# Minibinder variants against a Bacteroidales PepSY-like protein

The target was the putative beta-lactamase-inhibitor-like PepSY-like domain-containing protein from Bacteroidales.

Target sequence: MKKLLFLIFALIAFIPMARADKYTLDRDNLPVKAQEMITTYFPKAKISMIKVDKHLLKKTDYDVKLVNGTKIEFNNAGEWTSVDCKKKSVPTELVPKHIRRKVASSYPDATITRITKKSGGHIVGLSDGTELKFNLLGQLKKSSDSLDE

Starting binder sequence: SRAEIEAAKRELAKTIEAASDSEDPLVRRAAQAAGEKMLSGPPEPPEEMEEEEREELERRQLEELRTLHADFRALLRQGVTEEVLEAFIARLAQ

All structures and binding effects here were computed, not measured, and would need experimental testing.

## Round 1: glutamate 47 to arginine

Binder Glu47, in a loop, had no consistent contact with the target. Mutating it to arginine was predicted to be unfavorable for binding, and the starting design remained the parent sequence. The variant could not be placed reliably on the target, so contacts offered no explanation.

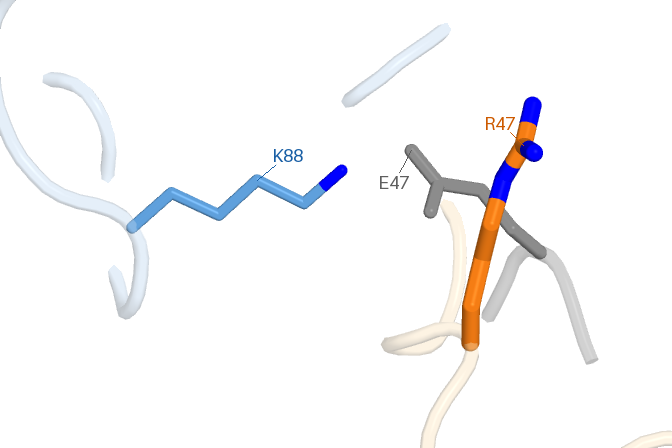
Glutamate 47 to arginine beside target Lys88, with the old side chain gray, the new one orange and the target blue. In every panel, a dashed line is a polar contact in that particular model; some don't hold up in repeat predictions, and the text doesn't count them.

## Round 2: aspartate 21 to proline

Binder Asp21, in helix 1, grazed target Ala20. Proline, when placed in the parent sequence, shifted predicted binding unfavorably and was dropped. No reliable binding arrangement emerged. Proline lacks a backbone amide hydrogen and may have distorted the helix.

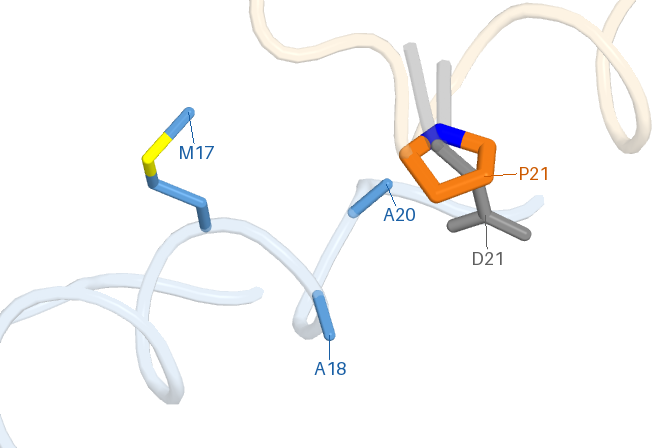
Aspartate 21 to proline, overlaid on the parent's pose, with target Met17, Ala18 and Ala20.

## Round 3: arginine 2 to tyrosine

Binder Arg2, in helix 1, made no lasting target contact. Following its mutation to tyrosine, the complex showed improved predicted binding, and the variant became the parent sequence. Tyr2 rested against target Val67, probably giving this nonpolar loop residue a suitable cover, although binder Glu17 eased away from target Lys22.

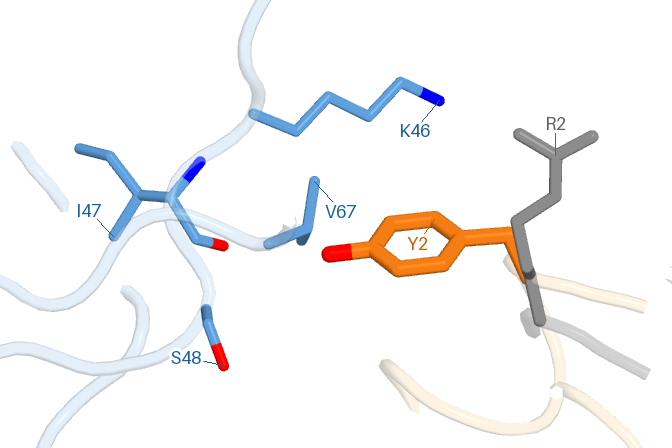
Arginine 2 to tyrosine, with target Lys46, Ile47, Ser48 and Val67.

## Round 4: glutamate 17 to asparagine

Binder Glu17, in helix 1, now only brushed target Lys22. Asparagine was predicted to be strongly favorable for binding and was carried forward.

Asn17 lay against target Lys22 and hydrogen-bonded to the backbone of target Tyr23. Binder Ser20 gained a hydrogen bond to the backbone of target Asp21, and binder Asp21 a salt bridge to target Lys22, while binder Leu39 lost contact with target Tyr23. The short, neutral amide probably suited the exposed backbone of this strand and helped its neighbors engage.

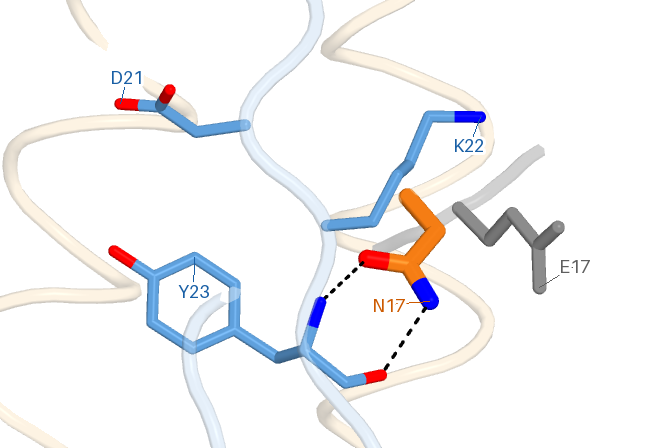
Glutamate 17 to asparagine, with target Asp21, Lys22 and Tyr23.

## Round 5: glycine 35 to methionine

Binder Gly35, in helix 2, lay just within reach of target Tyr23. Placing methionine there shifted modelled binding sharply for the worse, and glycine was kept. Met35 pressed against that tyrosine and the binder moved. Despite some new contacts, binder Lys9, Ala13 and Ser20 lost interactions with target Met49, Tyr23 and Asp21, respectively. The added bulk probably crowded a close fit.

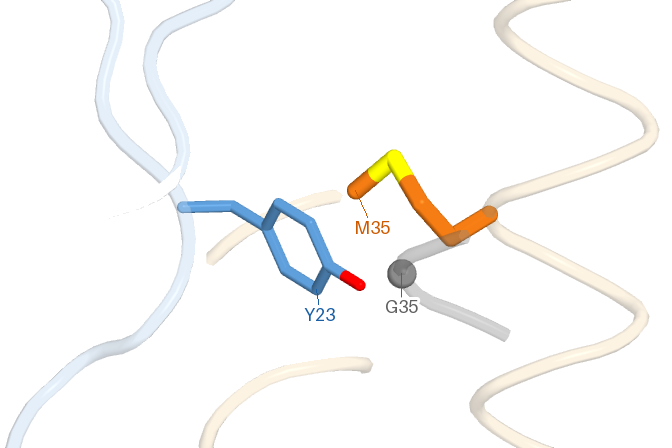
Glycine 35 to methionine, with target Tyr23.

## Round 6: leucine 39 to phenylalanine

Binder Leu39, in helix 2, contacted target Met49, and its backbone hydrogen-bonded to target Lys65. Following mutation to phenylalanine, the complex showed improved computed binding, and the change joined the parent sequence.

Phe39 kept both interactions and also lay against target Tyr23, Lys51, Asp63, Lys65 and Lys71. Binder Gln32 gained hydrogen bonds to target Asp21. The broad ring probably covered more of the sheet, including the nonpolar stems of the lysines.

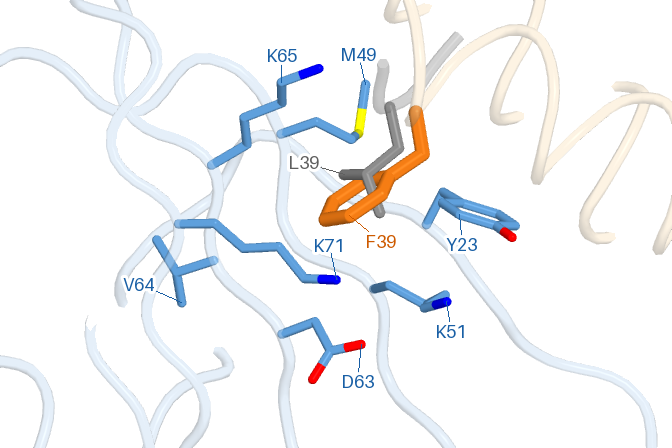
Leucine 39 to phenylalanine, with target Tyr23, Met49, Lys51, Asp63, Lys65 and Lys71.

## Round 7: glycine 35 to tyrosine

Binder Gly35 still made only glancing contact with target Tyr23. Tyrosine here was predicted to be highly unfavorable for binding and was discarded. The ring met target Tyr23 and Lys51, but binder Ala13 lost target Tyr23, and binder Lys9 lost target Met49 and its bond to the backbone of target Ser48. As with methionine, a large side chain seemed to unseat helix 1.

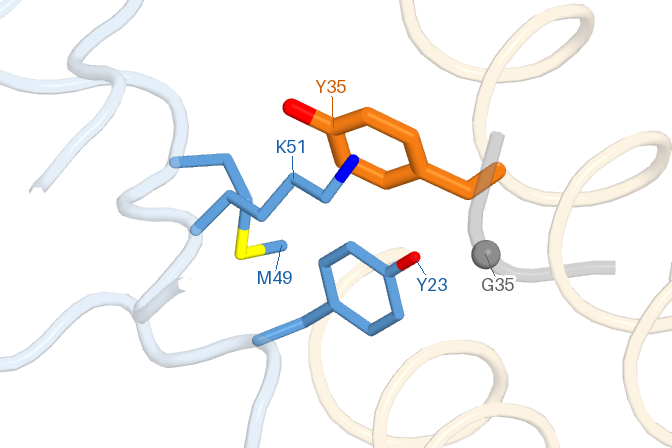
Glycine 35 to tyrosine, with target Tyr23, Met49 and Lys51.

## Round 8: asparagine 17 to arginine

Binder Asn17 engaged target Lys22 and the backbone of target Tyr23. Arginine, placed in the parent sequence, moved predicted binding unfavorably, so asparagine stayed. Arg17 formed a salt bridge with target Asp21 but sat against the positive target Arg19. Binder Ser20, Asp21 and Gln32 each lost a polar interaction. Like the earlier glutamate, arginine may have been too long for this network.

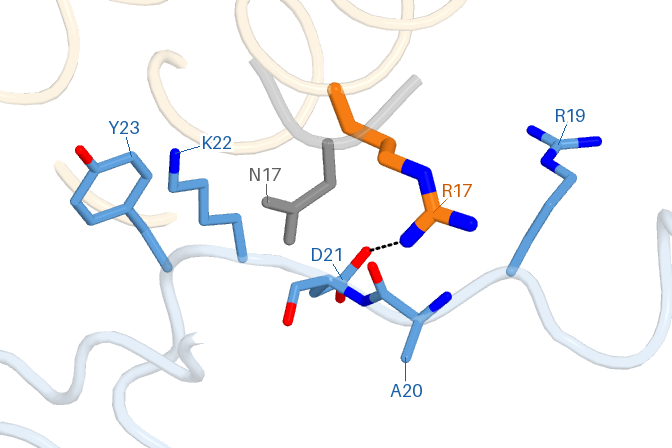
Asparagine 17 to arginine, with target Arg19, Asp21, Lys22 and Tyr23.

## Round 9: arginine 28 to methionine

Binder Arg28, in helix 2, skimmed target Met17, Ala18 and Ala20. Methionine was neutral for predicted binding and was not adopted. It settled against target Ala20, and binder Glu44 reached target Lys86, but these contacts apparently added little.

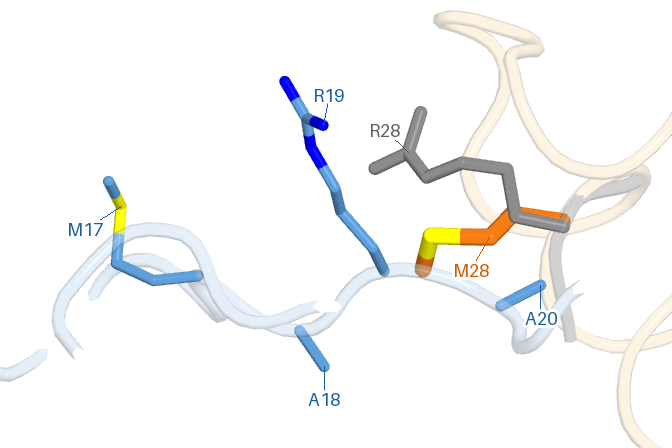
Arginine 28 to methionine, with target Met17 through Ala20.

## Round 10: serine 20 to glycine

Binder Ser20, in helix 1, touched target Ala20 and Lys22 and hydrogen-bonded to the backbone of target Asp21. Introducing glycine left computed binding where it was, and serine stayed. Gly20 kept only faint contacts, while the backbone of binder Asn17 gained a hydrogen bond to target Lys22, possibly compensating.

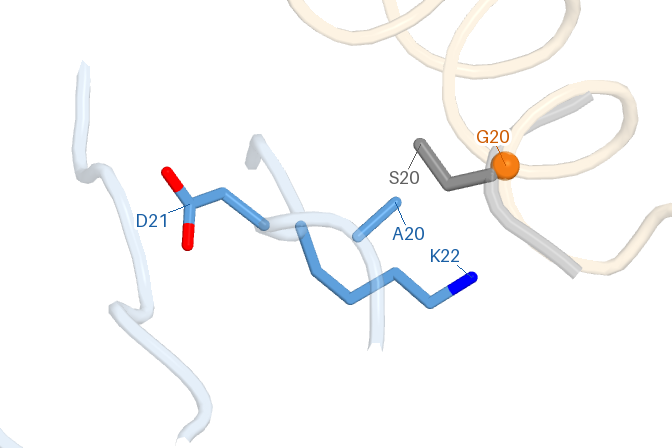
Serine 20 to glycine, with target Ala20, Asp21 and Lys22.

## Round 11: serine 20 to glutamate

Binder Ser20, with its contacts from target Ala20 to Lys22, was next mutated to glutamate. The complex showed unchanged predicted binding, and the parent sequence stood. Glu20 formed a salt bridge with target Lys22 while binder Asp21 lost its own, suggesting an even exchange.

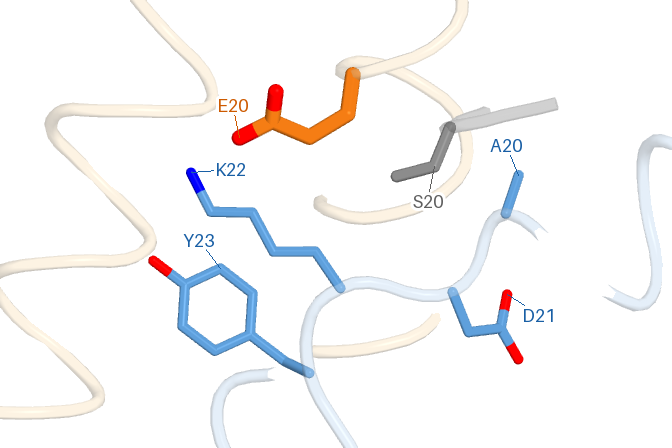
Serine 20 to glutamate, with target Ala20 through Tyr23.

## Round 12: glutamine 32 to glutamate

Binder Gln32, in helix 2, hydrogen-bonded to the backbone and side chain of target Asp21. Glutamate was computed to be neutral for binding and was not kept. The bonds gave way to two neighboring negative charges, so the contacts did not explain the tolerance.

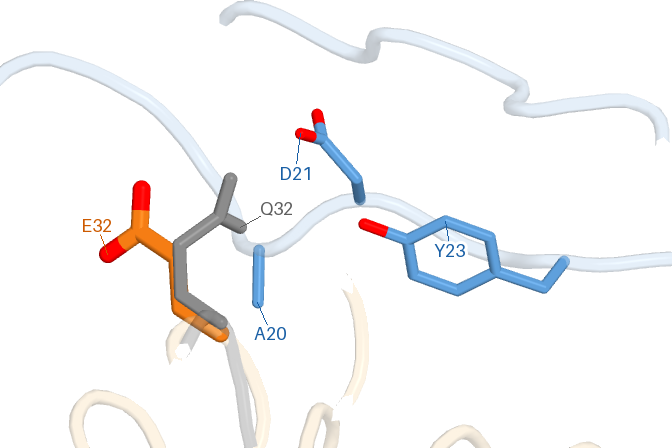
Glutamine 32 to glutamate, with target Ala20, Asp21 and Tyr23.

## Round 13: arginine 10 to lysine

Binder Arg10, in helix 1, leaned on target Leu25. Lysine in its place left predicted binding about level, and arginine remained. Lys10 made the same contact, plausibly through a similar hydrocarbon stem.

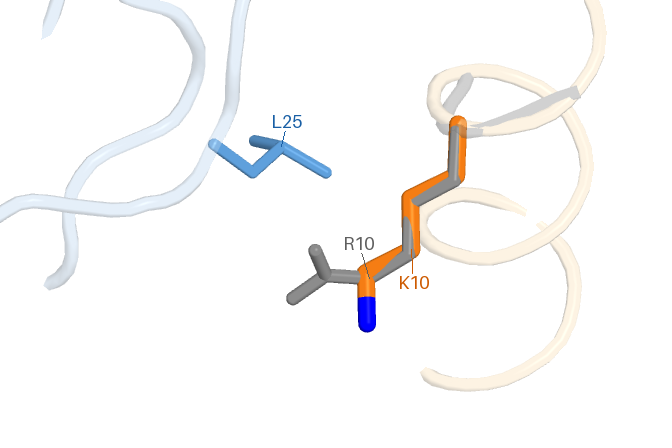
Arginine 10 to lysine, with target Leu25.

## Round 14: arginine 10 to valine

Binder Arg10 still lay against target Leu25. Following mutation to valine, modelled binding was essentially unchanged, and the parent sequence was retained. Val10 scarcely reached the leucine, while binder Glu6 gained a salt bridge to target Lys46. Either the leucine contact mattered little or the bridge offset its loss.

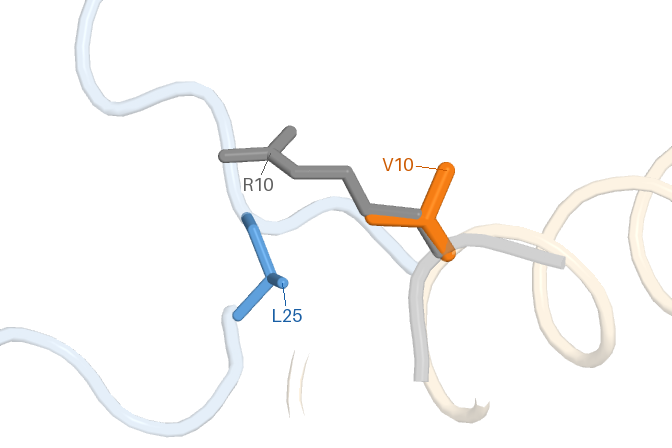
Arginine 10 to valine, with target Leu25.

## Round 15: phenylalanine 39 to tyrosine

Binder Phe39 covered the target sheet around Met49. Tyrosine was predicted to be neutral for binding, and phenylalanine stayed. Tyr39 retained target Tyr23, Met49, Lys51 and Lys65 but not Asp63 or Lys71, suggesting that the contacts shared by both rings mattered most.

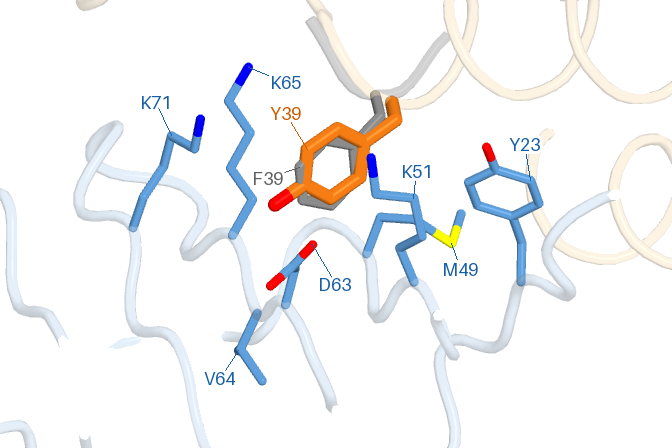
Phenylalanine 39 to tyrosine, with target Tyr23, Met49, Lys51, Asp63, Lys65 and Lys71.

## Round 16: glutamate 6 to arginine

Binder Glu6, in helix 1, had marginal contact with target Leu25. Arginine, when placed in the parent sequence, left expected binding much as it was and was not carried forward. Arg6 met the leucine more fully, but the position seemed to accept either charge.

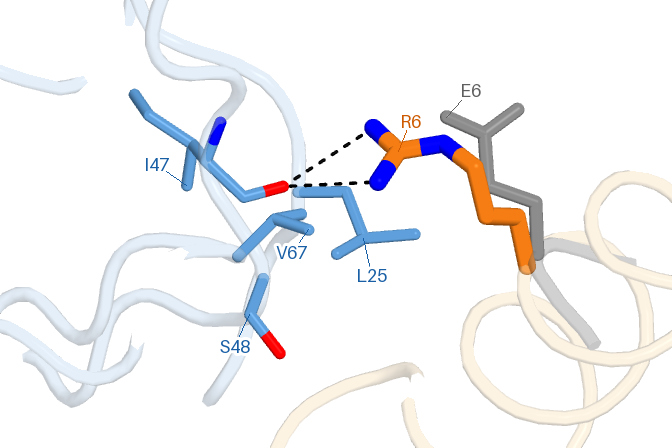
Glutamate 6 to arginine, with target Leu25, Ile47, Ser48 and Val67.

## Final design

The best design combined arginine 2 to tyrosine, glutamate 17 to asparagine and leucine 39 to phenylalanine. Its interface was confidently modelled, and its predicted binding was far better than that of the start.

Final binder sequence: SYAEIEAAKRELAKTINAASDSEDPLVRRAAQAAGEKMFSGPPEPPEEMEEEEREELERRQLEELRTLHADFRALLRQGVTEEVLEAFIARLAQ

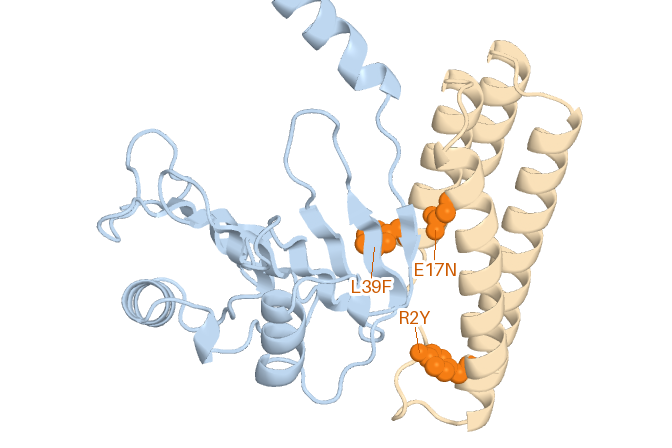
The final complex, with the target pale blue, the binder pale orange and the mutated side chains as orange spheres.

## What the target wanted from a binder

The predictions favored an aromatic ring at binder position 39, either phenylalanine or tyrosine, over target Tyr23, Met49, Lys51 and Lys65. They also favored a short amide at position 17, bonded to the backbone of target Tyr23, and tyrosine at position 2 against target Val67. Binder Ala13, Ile16 and Met38 also surrounded target Tyr23, binder Lys9 bonded to target Ser48, and binder Glu36 paired with target Lys51, though none of these was varied. Binder positions 6, 10, 20, 28 and 32 tolerated the mutations tried.

The predictions argued against bulk at binder position 35, where glycine appeared to leave room for target Tyr23, and against long, charged side chains at position 17. Proline at binder position 21 and arginine at 47 were also disfavored, for less certain reasons.